Side-chain edits in a nanobody against a bacterial nucleotidyltransferase domain

A binder at this site has to cover hydrophobic side chains that lie among charged and polar ones, along a helix and a neighbouring strand, without leaving the polar groups short of partners. The target is a bacterial polymerase beta nucleotidyltransferase domain-containing protein, and the binder is a nanobody (VHH). All structures and binding outcomes here are computed predictions, not measurements.

Target sequence: MGGIVDLDKQLLEKIVNLILSHKKPEKVVLFGSRAEGSSKKTSDIDIAVFAKDWTSRDFNIVKNCLEEEIATPLKFDVVNFYGLTKESLKTNILKKGRVIYEA

Starting nanobody: QWQLVESGGGLVQAGGSLRLSCTASGFTLSEILPGWYRQTAGNEREWVAFIGSSGSTNYADSVKGRFTISRDNAKNTVYLQMNSLKPEDTAVYYCAAINVFRGRASWGQGTPVTVSS

Modelled complex:
């Protein structure tokens, strides 16, 4: 019983909906405190997108769309997994992240 | 085995209507995020519509006001009502279902729609 990701189903569905409405990635992973069960009400929503064919413009459009369309004061952090250089962050996403979409 | 089966595609004249159906077996649509995509030859699969577990709907700009997604949980079926069809709507239409807690997506085989001018 993990149950530690504290975002509700409707919010997760809306996140996946907005990402996929822009462009289909390989995978979308929730990471950081919300995936690890250490989040507070004010914690950011950290999302890793696995998409080799997305550009920086794609990621900017998705981040803006999430912030405009989801009625929340929380900030979204949307990262390109394949563009990450810090190995500790990559490892954290792969080992502790929660997959919310995989093709 | 999880399966999605689309039906309702075909040939229709511009301005006409079609209703696509997608029936799930092996899982319950009320537990997932179902949606519709379409693909024209030589292009990537394009999102068309989603219907969330709360019943909220979302549509691509190109189909807003013309297409309506709905579901019938008793029949484990999601529908796409397509009105005022244009030749640009010609595509293979795919049903998709996404479980956001498991991250798994399931796809149907596709149902072709041809809109003649």
């Amino acid at each position: 019983m993990g149950g530690i990701v504290d975002l509700d189903k409707q919010l997760l569905e809306k996140i996946v909906n907005l990402i996929l409405s822009h462009k289909k990635p390989e995978k979308v992973v929730l990471f950081g405190s919300r995936a690890e069960g250490s989040s507070k009400k004010t914690s950011d929503i950290d999302i890793a997108v696995f998409a080799k064919d997305w550009t920086s413009r794609d990621f900017n459009i998705v981040k803006n769309c999430l912030e405009e369309e989801i009625a929340t004061p929380l900030k979204f952090d949307v990262v390109n997994f394949y563009g990450l250089t810090k190995e500790s962050l990559k490892t954290n996403i792969l080992k502790k992240g929660r997959v919310i979409y995989e093709a | 085995q999880w399966q999605l089966v689309e039906s309702g595609g075909g040939l229709v004249q511009a301005g006409g209507s079609l209703r696509l159906s997608c029936t799930a077996s092996g899982f319950t649509l009320s537990e997932i995020l179902p949606g519709w995509y379409r693909q024209t030859a030589g292009n990537e699969r394009e999102w068309v519509a989603f219907i969330g577990s709360s019943g909220s709907t979302n549509y691509a700009d190109s189909v807003k006001g013309r297409f309506t997604i709905s579901r019938d949980n008793a029949k484990n079926t999601v529908y796409l009502q397509m009105n005022s069809l244009k030749p640009e709507d010609t595509a293979v239409y795919y049903c998709a279902a996404i479980n956001v807690f498991r991250g798994r997506a399931s796809w149907g085989q596709g149902t072709p729609v041809t809109v003649s001018s």

Residues are numbered sequentially along each chain, not by an antibody scheme. In the starting design, the binder's Leu33, Phe50, Val100 and Phe101 lie against the target helix between Lys9 and Leu20. The binder's Ile98 spans target Val16 and Tyr101, while its Gly103 and Ala105 hydrogen-bond, backbone to backbone, with target Glu102. Each candidate is made from the best design so far, the incumbent, and compared with it.

Once serine 54 to aspartate and isoleucine 98 to leucine are introduced, the nanobody is predicted to become a weaker binder. In the incumbent, Ser54 in CDR2 rests against target Gln10, and Ile98 in CDR3 against target Val16 and Tyr101. The candidate cannot be placed reliably, so its contacts are unknown. Either the new charge or leucine's different branching could be responsible, and neither edit is kept.

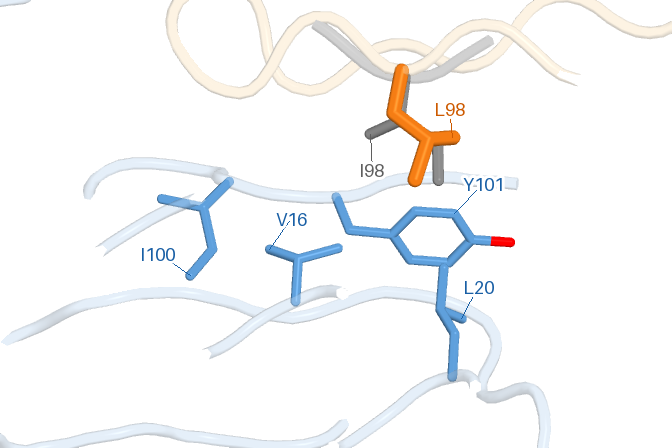
Isoleucine 98 to leucine near target Val16, Leu20, Ile100 and Tyr101, with the old side chain gray, the new one orange and target residues blue. These views use one predicted model apiece and draw its polar contacts as dashes; only those that persist from model to model count as bonds in the text.

In the presence of serine 54 to glutamine and isoleucine 98 to leucine, predicted binding appears diminished. What becomes of the contacts with target Gln10, Val16 and Tyr101 is again uncertain. Glutamine is neutral, so charge at binder position 54 cannot explain both results. The shared leucine is a suspect, but both candidates also give up the small serine. The starting design stays.

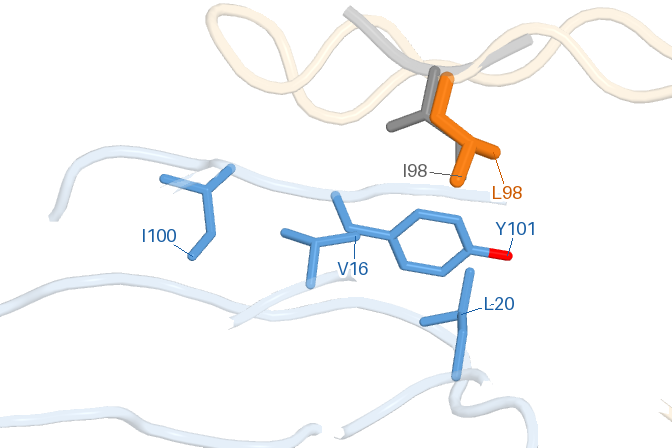
Isoleucine 98 to leucine, laid onto the earlier design's pose, with target Val16, Leu20, Ile100 and Tyr101.

Given isoleucine 98 to phenylalanine and alanine 105 to valine, binding is expected to be reduced. The binder's Ile98 and Ala105 meet adjacent strand residues of the target, Tyr101 and Glu102. Enlarging both may crowd the strand and disturb the backbone pairing, although there is no dependable model of the complex to confirm this. Both edits are dropped.

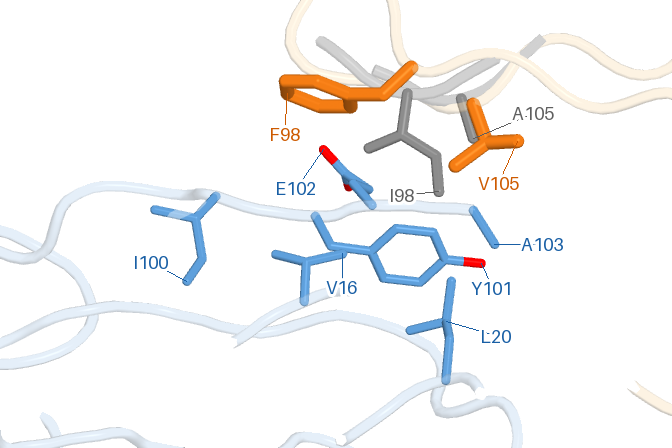
Isoleucine 98 to phenylalanine and alanine 105 to valine, overlaid on the earlier pose near target Val16, Tyr101 and Glu102.

The candidate with phenylalanine 50 to leucine and arginine 102 to tyrosine is predicted to bind less avidly than the incumbent. The binder's Phe50 covers target Asn17 and Leu20, whereas its Arg102 only grazes target Val99. Losing the broad aromatic face is a plausible cause, but the edits are not separated and the candidate's placement is uncertain. It is set aside.

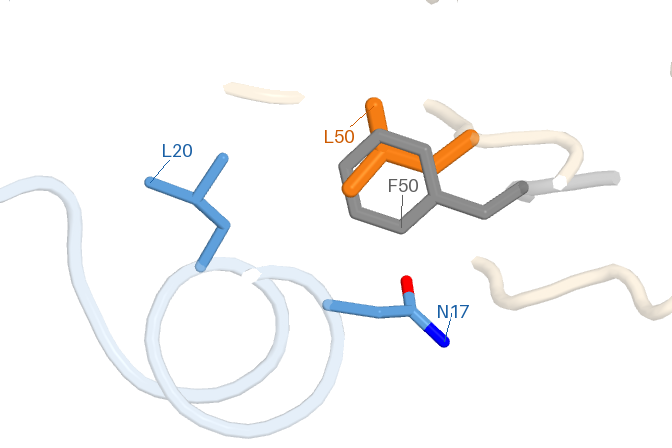
Phenylalanine 50 to leucine beside target Asn17 and Leu20.

Once valine 100 to glycine is introduced, modelled binding becomes weaker. The binder's Val100 nestles against Leu12, Glu13 and Val16 of the target helix. The glycine variant has no well-defined bound position. Removing the side chain probably leaves a gap over this patch and loosens CDR3, and valine is retained.

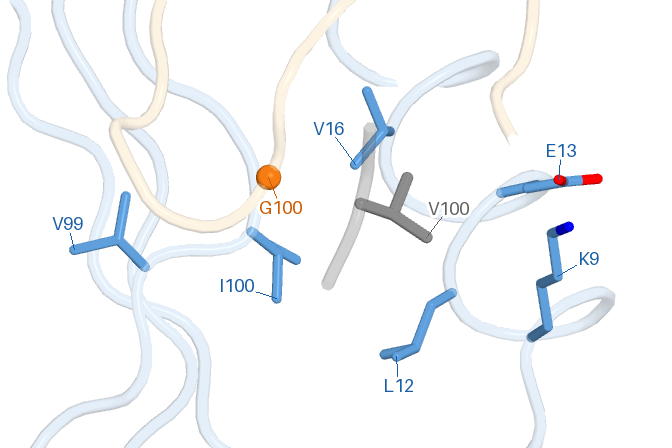
Valine 100 to glycine, overlaid on the earlier pose, with target residues including Leu12, Glu13 and Val16.

In the presence of glutamate 31 to aspartate, predicted binding appears essentially unaffected. Glu31 in the binder's CDR1 makes a backbone hydrogen bond with target Lys9, while Asp31 only brushes that residue. The bond therefore seems to contribute little, and the incumbent stays.

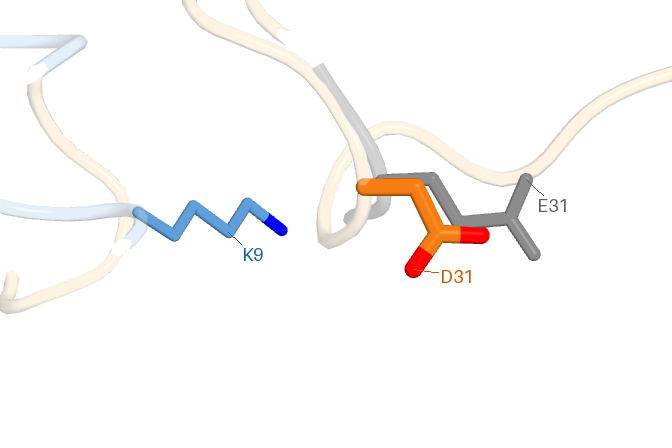
Glutamate 31 to aspartate beside target Lys9.

Given glutamate 31 to aspartate together with phenylalanine 101 to aspartate, the model expects diminished binding. The first edit is about neutral alone, which points to the second. The binder's Phe101 lies on target Lys9 and Leu12, and a short carboxylate is presumably a poor cover for their hydrocarbon surfaces, despite the lysine's positive charge. No trustworthy complex emerges, and the pair is discarded.

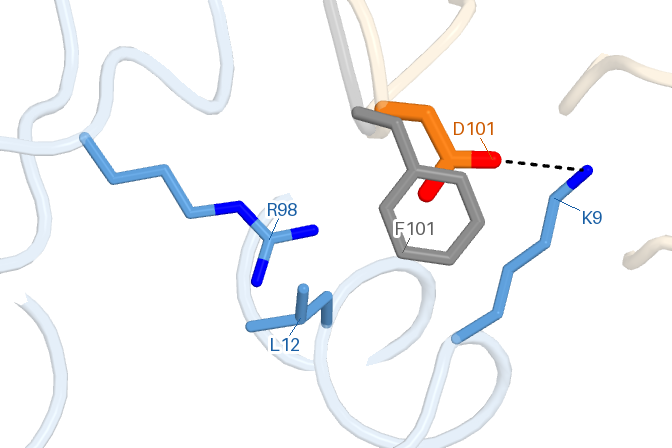
Phenylalanine 101 to aspartate near target Lys9, Leu12 and Arg98.

The binder with isoleucine 98 to phenylalanine alone is expected to bind less avidly than the incumbent. Its contacts cannot be assigned, but the ring evidently carries a cost even with the binder's Ala105 intact. Since both side chains are hydrophobic, the space by target Val16 and Tyr101 probably selects for size and shape. Isoleucine remains.

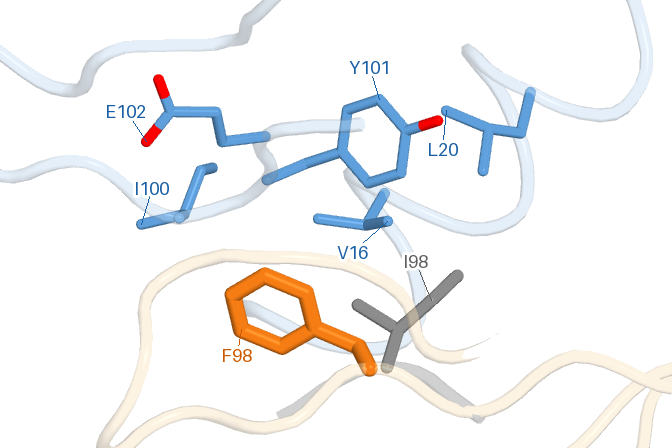
Isoleucine 98 to phenylalanine, overlaid on the earlier pose, with target Val16, Leu20, Ile100, Tyr101 and Glu102.

Once leucine 33 to methionine and phenylalanine 101 to leucine are introduced, the nanobody becomes a tighter binder in the prediction. Its Met33 meets the same target residues as the leucine it replaces, Glu13, Val16 and Asn17. Its Leu101 keeps target Lys9 but gives up Leu12, and its Ile98 loses contact with target Val16. Flexible methionine may follow the helix more comfortably, but the contacts do not explain the gain and neither edit is isolated. This candidate becomes the incumbent.

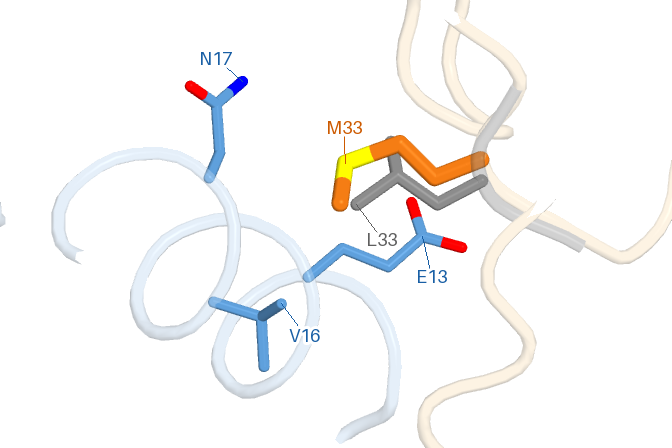
Leucine 33 to methionine against target Glu13, Val16 and Asn17.

With glutamate 31 to aspartate present in this new background, computed binding appears about the same. This time the binder's Asp31 keeps the backbone hydrogen bond to target Lys9 and adds a salt bridge. Surface ion pairs often yield little because both charges are already well solvated, which may be the case here. The edit is not carried forward.

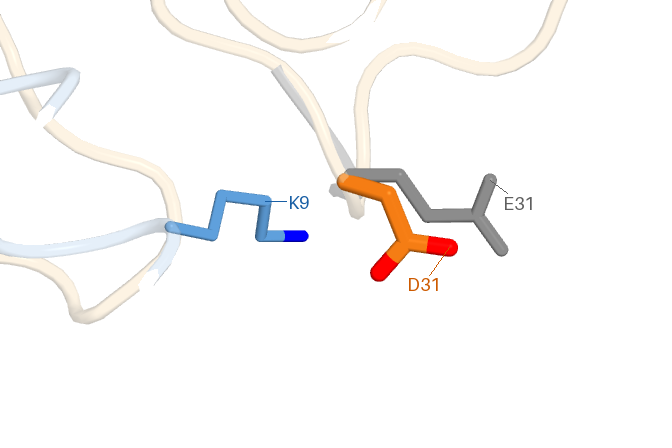
Glutamate 31 to aspartate, shown with target Lys9.

Given valine 100 to tryptophan, binding is expected to be greatly diminished. Valine's fit against target Leu12, Glu13 and Val16 gives way to an unresolved arrangement, plausibly because the indole is too large. Taken with the glycine result, this suggests a space that needs filling but has little room to spare. Valine stays.

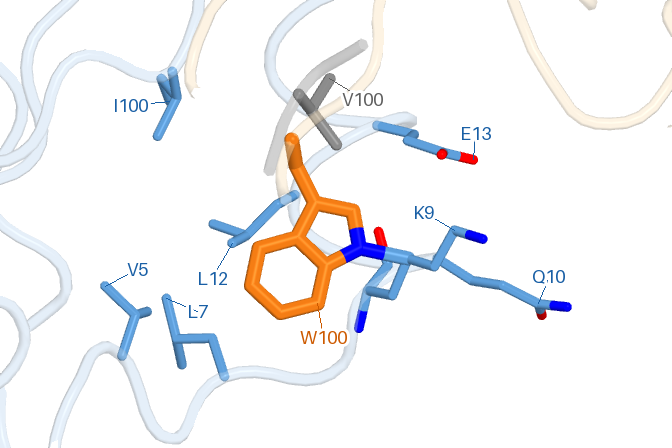
Valine 100 to tryptophan among target residues including Lys9, Leu12, Glu13 and Ile100.

The candidate with asparagine 99 to aspartate and leucine 101 to isoleucine is predicted to bind more avidly than the incumbent. Before and after, binder residue 99 only skims target Ile100 and binder residue 101 leans on target Lys9, so the contacts offer no explanation. The β-branched isoleucine or the new charge might favor a suitable CDR3 conformation. Both edits are carried forward.

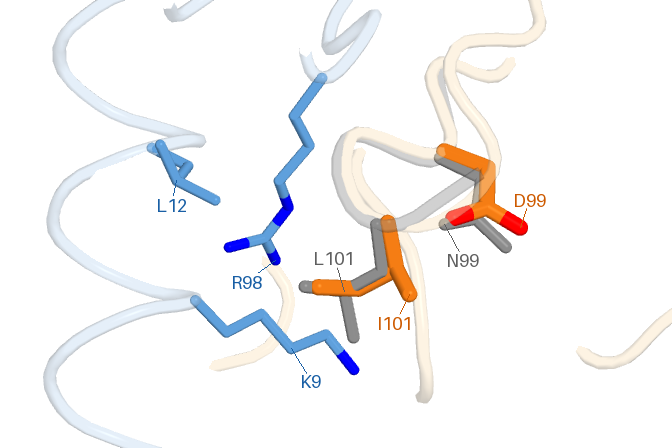
Leucine 101 to isoleucine and asparagine 99 to aspartate, with target Lys9, Leu12 and Arg98.

Once isoleucine 98 to arginine is introduced, the nanobody is modelled as a far weaker binder. In the incumbent, Ile98 sits against target Leu20 and Tyr101. Arginine would bring a long, charged side chain into this largely nonpolar spot, probably at a cost in both fit and hydration. The candidate finds no convincing placement and is rejected.

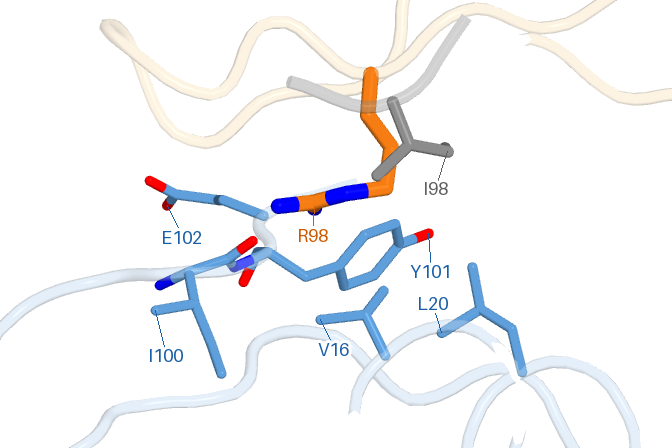
Isoleucine 98 to arginine, overlaid on the earlier pose, with target residues including Val16, Leu20 and Tyr101.

In the presence of proline 34 to phenylalanine, predicted binding appears enhanced. Neither side chain at this CDR1 position makes lasting contact with the target, so the effect is presumably indirect. Replacing proline restores a backbone NH, and the ring may fill out the nanobody's interior next to its Met33. Elsewhere, the binder's Phe50 now reaches target Ser21, and its Glu31 loses the hydrogen bond to target Lys9. The candidate takes over as incumbent.

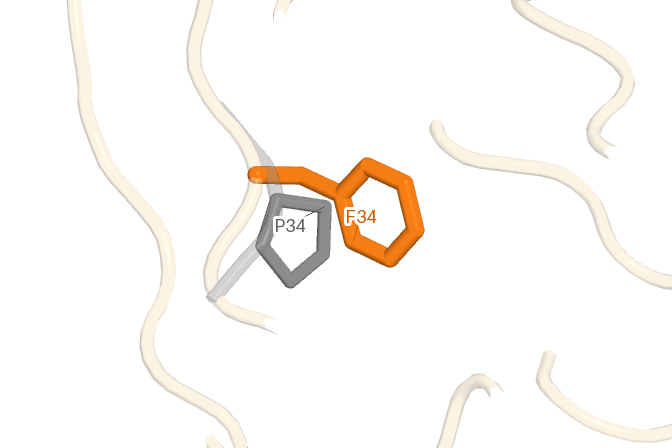
Proline 34 to phenylalanine, with no target residue near enough to be drawn.

Given phenylalanine 50 to tyrosine and serine 53 to proline, the model expects much poorer binding. In the incumbent's CDR2, Phe50 covers target Asn17, Leu20 and Ser21, while Ser53 hydrogen-bonds to target Gln10 and Glu13, with a backbone bond to the latter. Proline has neither a hydroxyl nor a backbone NH to donate, and tyrosine's hydroxyl may crowd the helix. Without a reliable complex or separate edits, the blame cannot be divided. Neither is kept.

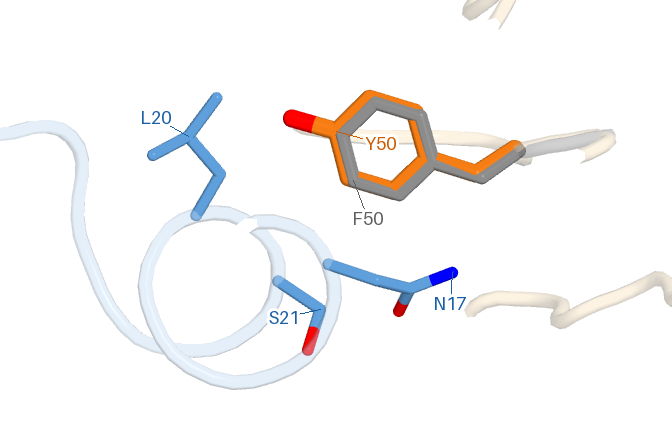
Phenylalanine 50 to tyrosine, overlaid on the earlier pose beside target Asn17, Leu20 and Ser21.

The binder with phenylalanine 50 to lysine and serine 53 to aspartate is expected to bind far less avidly than the incumbent. Its bound geometry is uncertain, but each edit suggests a difficulty. Lysine replaces the ring over target Leu20 with a charged chain, and aspartate would face target Glu13 with a like charge where serine offers a hydrogen bond. The incumbent is unchanged.

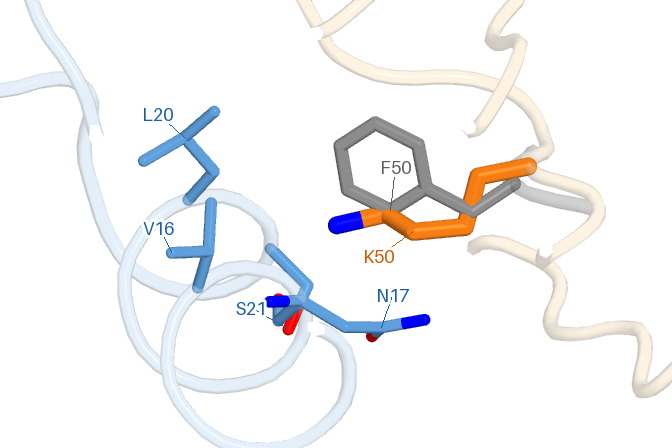
Phenylalanine 50 to lysine, overlaid on the earlier pose, with target Val16, Asn17, Leu20 and Ser21.

Once isoleucine 32 to lysine and arginine 102 to tryptophan are introduced, predicted binding becomes much weaker. Binder residue 32 has only marginal contact with target Glu13 either way. The binder's Arg102 brushes target Arg98 and Val99, and Trp102 only the latter. Its Glu31 even regains the backbone bond to target Lys9 and adds a salt bridge. These contacts do not account for so large a loss, which may arise within the binder's own loops. Both edits are dropped.

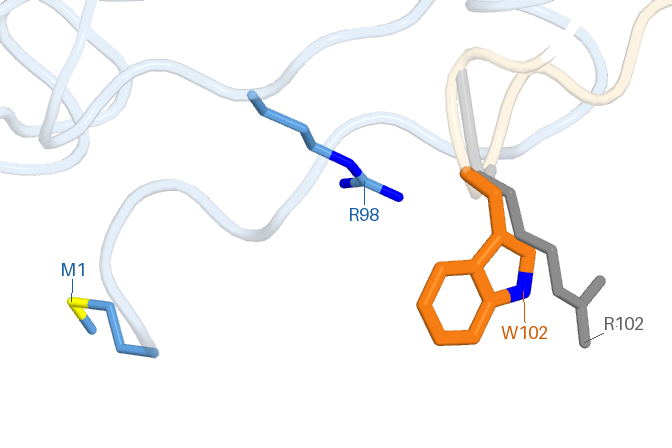
Arginine 102 to tryptophan near target Met1 and Arg98.

The best design overall carries leucine 33 to methionine, proline 34 to phenylalanine, asparagine 99 to aspartate and phenylalanine 101 to isoleucine. It ranks far above the start in predicted binding, and its interface is modelled with confidence.

Final nanobody: QWQLVESGGGLVQAGGSLRLSCTASGFTLSEIMFGWYRQTAGNEREWVAFIGSSGSTNYADSVKGRFTISRDNAKNTVYLQMNSLKPEDTAVYYCAAIDVIRGRASWGQGTPVTVSS

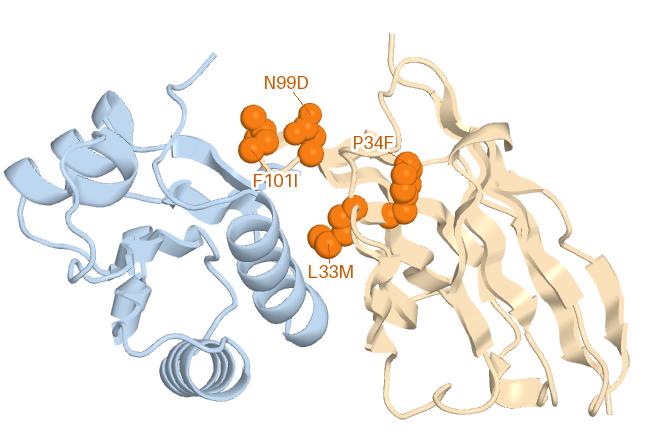
The whole final complex, with the target pale blue, the binder pale orange and side chains that differ from the start as orange spheres.

Against this target, the predictions favor hydrophobic side chains of closely matched size. On the binder, that means Val100 against target Leu12, Glu13 and Val16, and Ile98 against target Tyr101. Methionine at binder position 33, over the helix, and isoleucine at 101, on target Lys9, belong to the favored set along with Asp99, though each arrives with another edit. Phenylalanine is preferred to proline at binder position 34, apparently as support from behind the interface.

Around this core, the favored design keeps Phe50 over target Asn17, Leu20 and Ser21, and small hydroxyl side chains at 53 and 54 by target Gln10 and Glu13, with the evidence for all three coming from paired edits. Its Asn58 hydrogen-bonds to target Asn17, its Gly103 and Ala105 pair with the backbone of target Glu102, and its framework Trp47 and Trp107 rest on target Ser21 and Lys24. The predictions argue against glycine or tryptophan at binder position 100, phenylalanine or arginine at 98, and probably charge at 50, 53 or 101. They show no clear reward for a salt bridge from binder position 31 to target Lys9.